Changing side chains on a minibinder against carboxylesterase 2

The target was carboxylesterase 2 from Alphaproteobacteria, a member of a family of enzymes that hydrolyze esters. The site on it consisted mostly of loops, with some helical surface, and mixed aromatic and aliphatic side chains with many acidic ones.

The target sequence, which may be one domain of the protein: MSEVSFLDGPRLPPASGGAARHLIVLLHGYGADGNDLIDLARFWQPLFPETTFVSPHAPEPLPFEGFGGRQWFALNERTPTEYRIGAETAQPILDRFLDRELDKLSLDGQSLSLVGFSQGAMMTLQCGLRRTTPPAALIAYSGLLPRVDRLNRINTNTPVLIVNGAEDDVVASYHGRAARDALATAGLQVDYHELEGLGHTIDDRGLSLGGGFLKNHLFG

The starting design, a helical minibinder of 93 residues: MSEEERLEAFLRLLERALERVKRGEGEEEYRELLRRVPDPSLRRRAFRVLRERLRAARSEEERERVKELINFFFIVVGNGDNERAVRRLLRRR

Every structure and every effect on binding described here was computed rather than measured, and is at best a reasonable guess.

In the starting model, the binder's fourth helix supplied most of the interface. Its Phe74 and Ile75 lay against target loops, while its Asn71, Asn79 and Asn82 made hydrogen bonds. Each round applied changes to the current lead, the best design up to that point.

Round 1 changed Val77 to Met in the fourth helix, and predicted binding was about the same. Valine had only grazed target Val170, and methionine did likewise, so the longer side chain apparently found little to grip. The starting design remained the current lead.

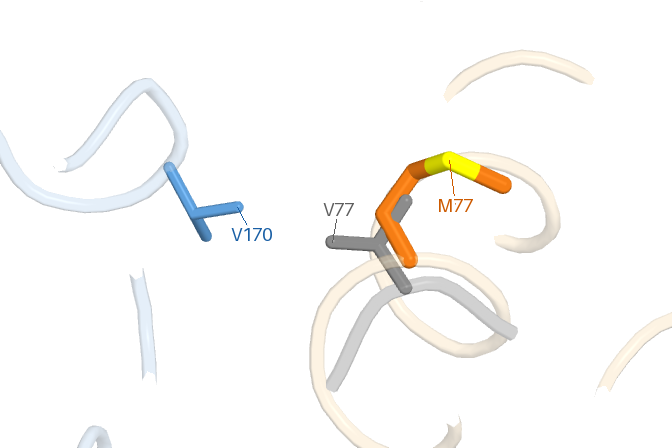
Val77 to Met beside target Val170, with the old side chain in gray, the new one in orange and the target in blue. Each close-up shows one of several predicted models, with close polar atoms joined by dashes; only those that persist from model to model count as bonds in the text.

Round 2 changed Glu27 to Ile in the second helix and Glu68 to Leu in the fourth, leaving predicted affinity essentially level. Position 27 had no lasting contact with the target in either form. Leu68 rested on target Phe64, as the glutamate had. Leucine might seem the better partner for an aromatic ring, but the carbon stem of glutamate may already have served that purpose. Neither change was kept.

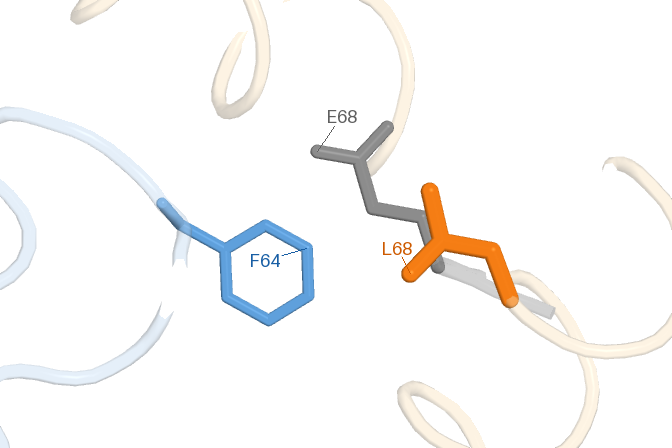
Glu68 to Leu, shown with target Phe64.

Round 3 changed Asn71 to Phe and Leu89 to Phe, both in the fourth helix, and the design underperformed in silico. Asn71 had hydrogen bonded to target Arg78 and the backbone of target Leu75, while Leu89 had lain against target Asp204 and Leu207. The variant could not be placed reliably on the target, so its contacts were unknown. A phenyl ring cannot replace an amide's hydrogen bonds, and either ring might have been too bulky. The pair was dropped.

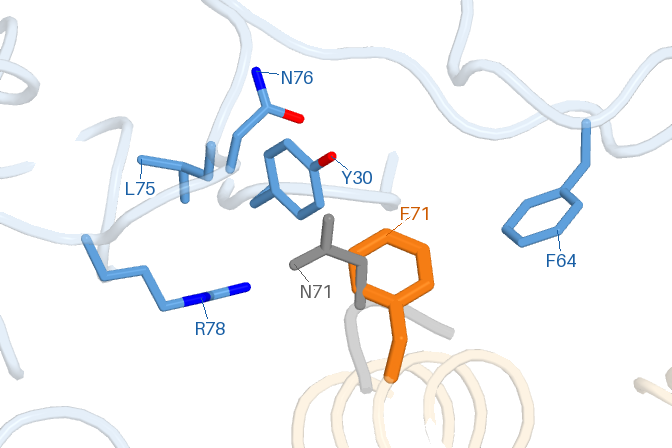
Asn71 to Phe, shown with target Tyr30, Phe64, Leu75, Asn76 and Arg78.

Round 4 changed Pro40 to Arg in the third helix and Asp81 to Asn in the fourth, and predicted affinity rose. Proline had made no steady contact, whereas Arg40 reached target Glu167 and formed a salt bridge. Asp81 had used its backbone to hydrogen bond to target Thr201, while Asn81 only brushed that residue and target His200. Elsewhere, binder Val21 gained contact with target Phe64, and binder Asn79 moved its hydrogen bond from the backbone of target Gly31 to that of target Tyr30.

Both changes made the binder's charge more positive, which plausibly suited this acidic site, although neither was tested alone. Both were carried into the new lead.

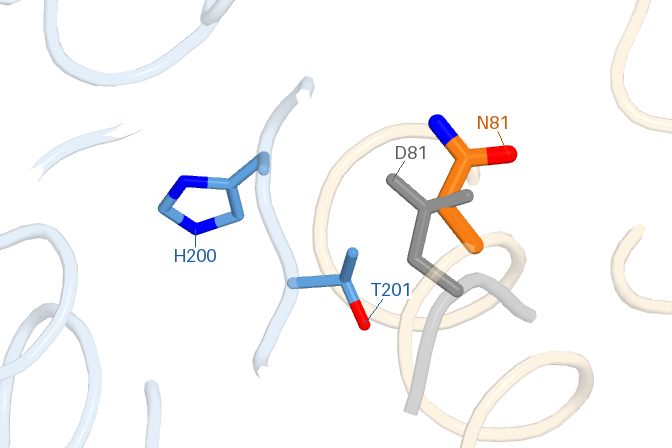
Asp81 to Asn, shown with target His200 and Thr201.

Round 5 changed Ile70 to Phe in the fourth helix, and predicted binding was weaker. Neither side chain had a steady partner on the target, so the contacts did not explain the loss. One possibility is that the ring disturbed the binder's own packing. The current lead kept its isoleucine.

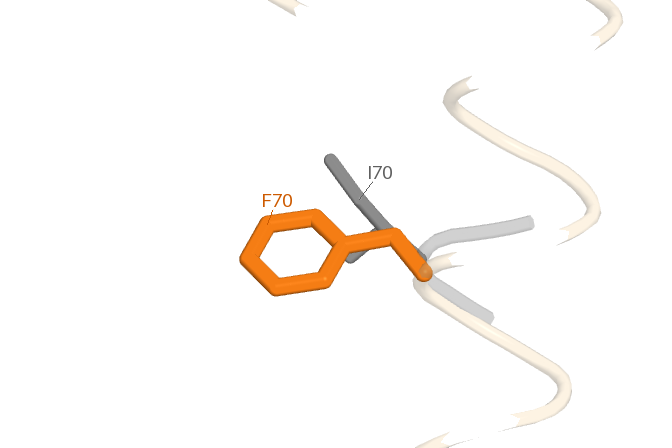
Ile70 to Phe, with no target residue near enough to be drawn.

Round 6 combined Ile70 to Phe with Phe72 to Leu, also in the fourth helix, and the pair was predicted to destabilize the complex. Position 70 again stayed clear of the target. Phe72 had leaned on target Phe64, whereas Leu72 met target Phe67. Binder Arg44 gained contact with target Asp169, but binder Asn71 and Asn79 lost the hydrogen bonds they made in the current lead to target Tyr30 and its backbone, respectively. Because Phe70 had been unfavorable alone, the result did not establish a cost for Leu72. The variant was set aside.

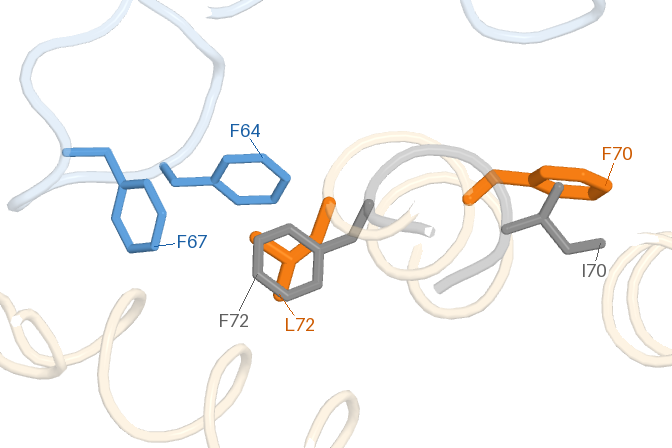
Phe72 to Leu and Ile70 to Phe, shown with target Phe64 and Phe67.

Round 7 combined Phe47 to Leu in the third helix with Phe72 to Leu, and this design was expected to be a stronger binder. Position 47 had no stable contact before or after. Leu72 again traded target Phe64 for Phe67, and this time binder Asn71 gained packing against target Phe64. The smaller side chains may have let the binder settle against this aromatic loop, but the credit could not be divided between them. Both leucines entered the current lead.

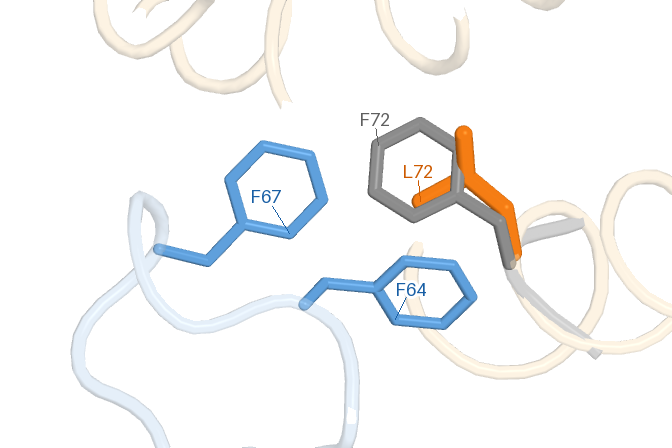
Phe72 to Leu, shown with target Phe64 and Phe67.

Round 8 changed Asn71 to Ala, and predicted affinity fell sharply. In the current lead, the asparagine hydrogen bonded to target Tyr30 and Arg78 and nestled against target Tyr30 and Phe64. Alanine merely touched target Pro63 and Phe64, and the binder sat differently on the target. This single change suggested that the amide helped set the binder's orientation, through directional bonds that a methyl group cannot make. Asn71 stayed.

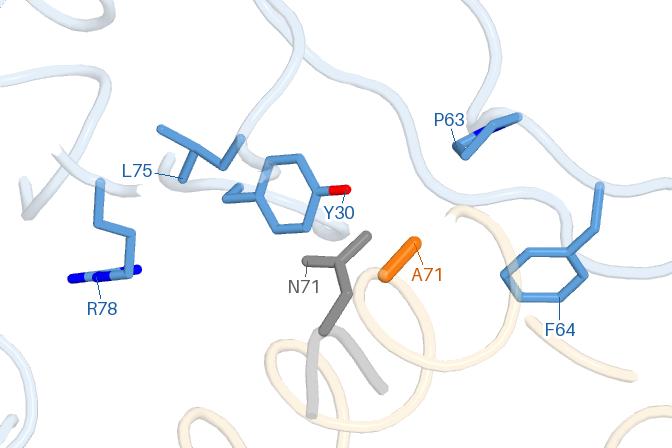
Asn71 to Ala, shown with target Tyr30, Pro63, Phe64, Leu75 and Arg78.

Round 9 changed Ala85 to Phe in the fourth helix, which was predicted to stabilize the complex. Alanine had reached only target Thr201, whereas the ring spread across target Ile202, Asp203, Asp204 and Leu207. Binder Asn81 and Asn82 now packed against target Thr201, and the backbone of Asn82 hydrogen bonded to it, although binder Leu72 lost touch with target Phe67. The ring probably covered nonpolar surface around the target's isoleucine and leucine that alanine had left exposed. This design became the current lead.

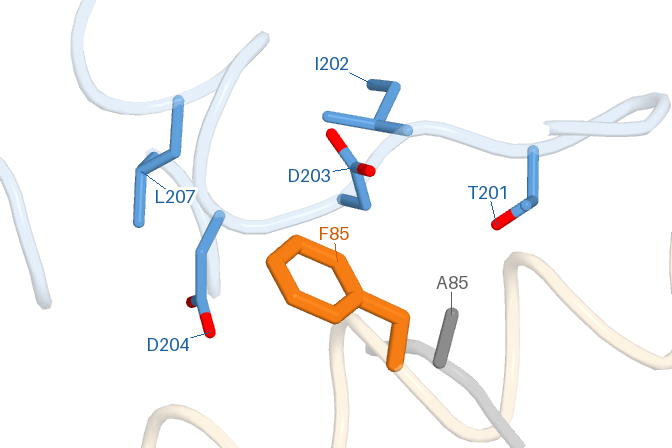
Ala85 to Phe, shown with target Thr201, Ile202, Asp203, Asp204 and Leu207.

Round 10 paired Asn71 to Ala with Val76 to Tyr in the fourth helix, and predicted binding was far weaker. Asn71 had been hydrogen bonded to target Tyr30 and in contact with target Phe64, while Val76 had no regular partner. The variant yielded no trustworthy arrangement of the complex. Losing the asparagine could have been enough, given round 8, so the tyrosine's own effect remained unknown. Both changes were discarded.

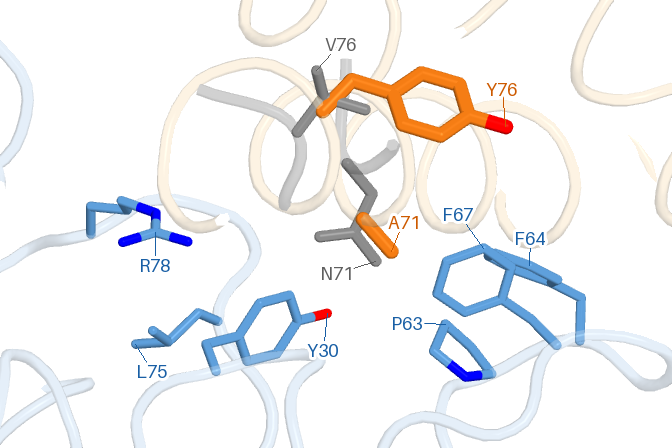
Asn71 to Ala and Val76 to Tyr, shown with target Tyr30, Pro63, Phe64, Phe67, Leu75 and Arg78.

Round 11 changed Arg51 to Glu in the third helix, and predicted affinity hardly moved. Neither residue engaged the target consistently, though binder Val86 picked up a contact with target Leu40. That a charge reversal was tolerated here suggested that the placement of a charge mattered more than the binder's net charge. The current lead was retained.

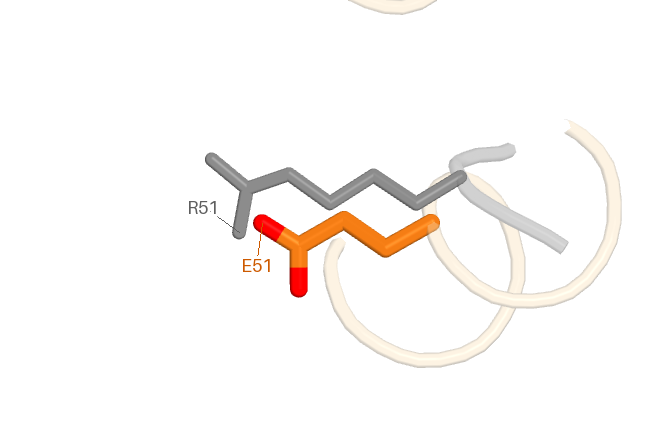
Arg51 to Glu, with no target residue near enough to be drawn.

Round 12 changed Gly78 to Met in the fourth helix, and the design underperformed in silico by a wide margin. Glycine had made only glancing contact with target Phe117, Val170 and His200. Methionine pressed against target Gly29, Tyr30, Phe117 and His200, but binder Asn82 lost its packing and backbone hydrogen bond with target Thr201. Binder Asn79 also shifted from the backbone of target Tyr30 back to that of Gly31. Despite its new contacts, the side chain probably crowded a spot where the helix needed to approach closely. Glycine was kept.

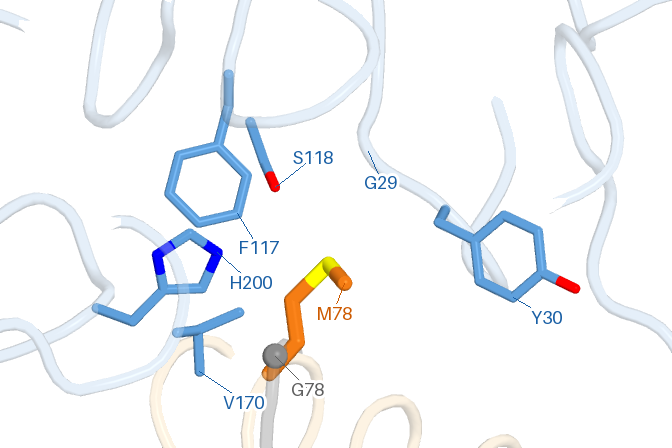
Gly78 to Met, shown with target Gly29, Tyr30, Phe117, Ser118, Val170 and His200.

Round 13 changed Phe74 to Met together with Gly78 to Met, one helical turn away, and the result was expected to be a much weaker binder. Met74 lay against target Arg78 and Val170, just as the ring had. Met78 contacted target Tyr30, Val170 and His200, and binder Leu72 regained target Phe67. A more flexible neighbor evidently did not make up for methionine at position 78, and the pair was not carried forward.

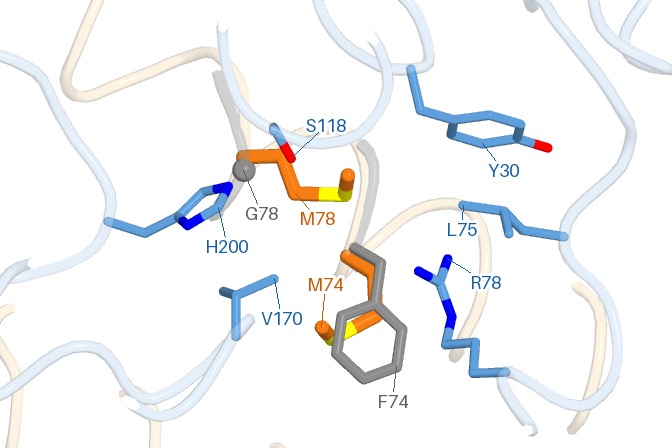
Gly78 to Met and Phe74 to Met, shown with target Tyr30, Leu75, Arg78, Ser118, Val170 and His200.

Round 14 brought together Asn71 to Ala and Gly78 to Met, and predicted affinity fell steeply. Ala71 lacked the hydrogen bond to target Tyr30 and scarcely reached target Phe64. Met78 sat against target Tyr30 and Val170, while binder Leu90 lost contact with target Arg42. Each change had been very unfavorable alone, and trimming one side chain apparently made no useful room for the other. The current lead stood.

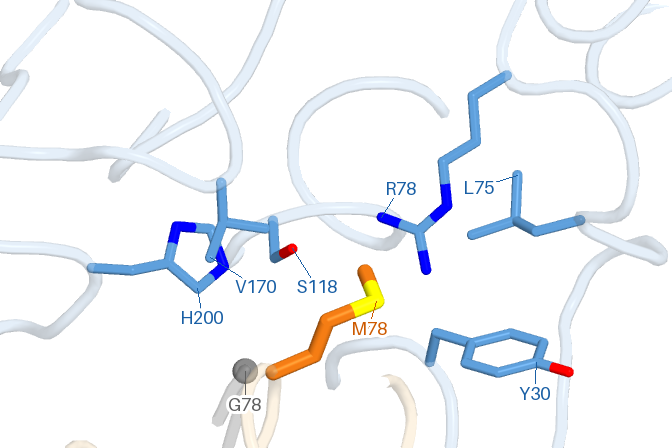
Gly78 to Met, shown with target Tyr30, Leu75, Arg78, Ser118, Val170 and His200.

Round 15 changed Lys67 to Gln and Ile70 to Phe in the fourth helix, and the pair was predicted to destabilize the complex greatly. Lys67 had formed a salt bridge with target Glu77 in the starting design but had no steady contact in the current lead. Gln67 touched target Asn76, and Phe70 again had no partner. Binder Asn71 left target Tyr30 and Phe64 to hydrogen bond to the backbone of target Leu75. Binder Asn79 switched from the backbone of target Tyr30 to that of Gly31, and binder Asn81 gained a hydrogen bond to the backbone of target His200.

As in round 6, the bonds to target Tyr30 were lost, which may have contributed. The drop exceeded that of Phe70 alone, but the lead had changed since then, so the difference could not be firmly assigned to glutamine. Neither change was adopted.

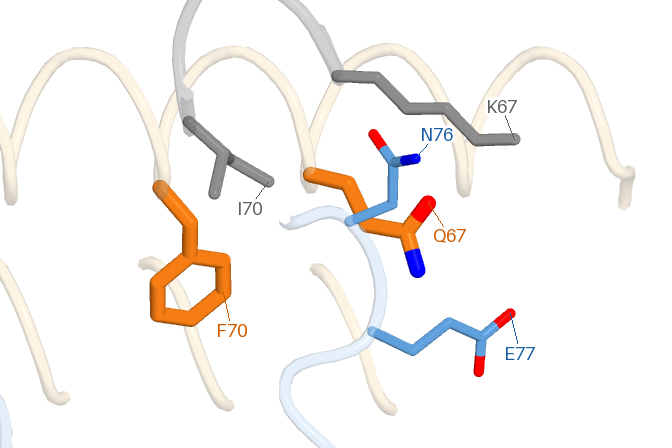
Lys67 to Gln and Ile70 to Phe, shown with target Asn76 and Glu77.

The best design overall came from round 9 and carried Pro40 to Arg, Phe47 to Leu, Phe72 to Leu, Asp81 to Asn and Ala85 to Phe. It far outperformed the starting design in silico, and its interface was predicted with confidence.

Its sequence: MSEEERLEAFLRLLERALERVKRGEGEEEYRELLRRVPDRSLRRRALRVLRERLRAARSEEERERVKELINLFFIVVGNGNNERFVRRLLRRR

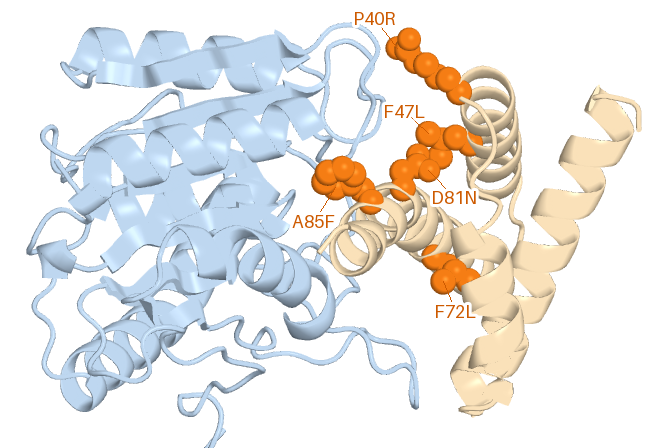
The whole final complex, with the target in pale blue, the binder in pale orange and the side chains that differ from the start as orange spheres.

Against this target, the predictions favored a binder whose fourth helix lay close along the site and mixed polar anchors with nonpolar packing. They favored asparagine at position 71, bonded to target Tyr30, and glycine at 78, where there seemed to be little room. At 85 they favored a large aromatic ring reaching target Ile202 and Leu207, the only gain traced to a single change. Binder Asn79 and Asn82 supplied further hydrogen bonds, to the backbone of target Tyr30 and around target Thr201, respectively.

Other modelled contacts were not tested singly. Binder Leu18, Val21, Tyr30 and Ile75 together covered the target loop bearing Phe64 and Phe67, binder Phe74 lay on target Arg78 and Val170, and binder Leu89 met target Leu40, Phe43 and Leu207. Binder arginines at 40, 43 and 92 faced target Glu167, Asp169 and Asp204, respectively. Arg40 with neutral Asn81, and Leu47 with Leu72, were favored as pairs.

The predictions argued against removing the amide at 71, filling position 78 with methionine, or placing phenylalanine at 70, even though that position made no steady contact. They favored added bulk where the side chain could spread over the target while the helix kept its hydrogen bonds to target Tyr30.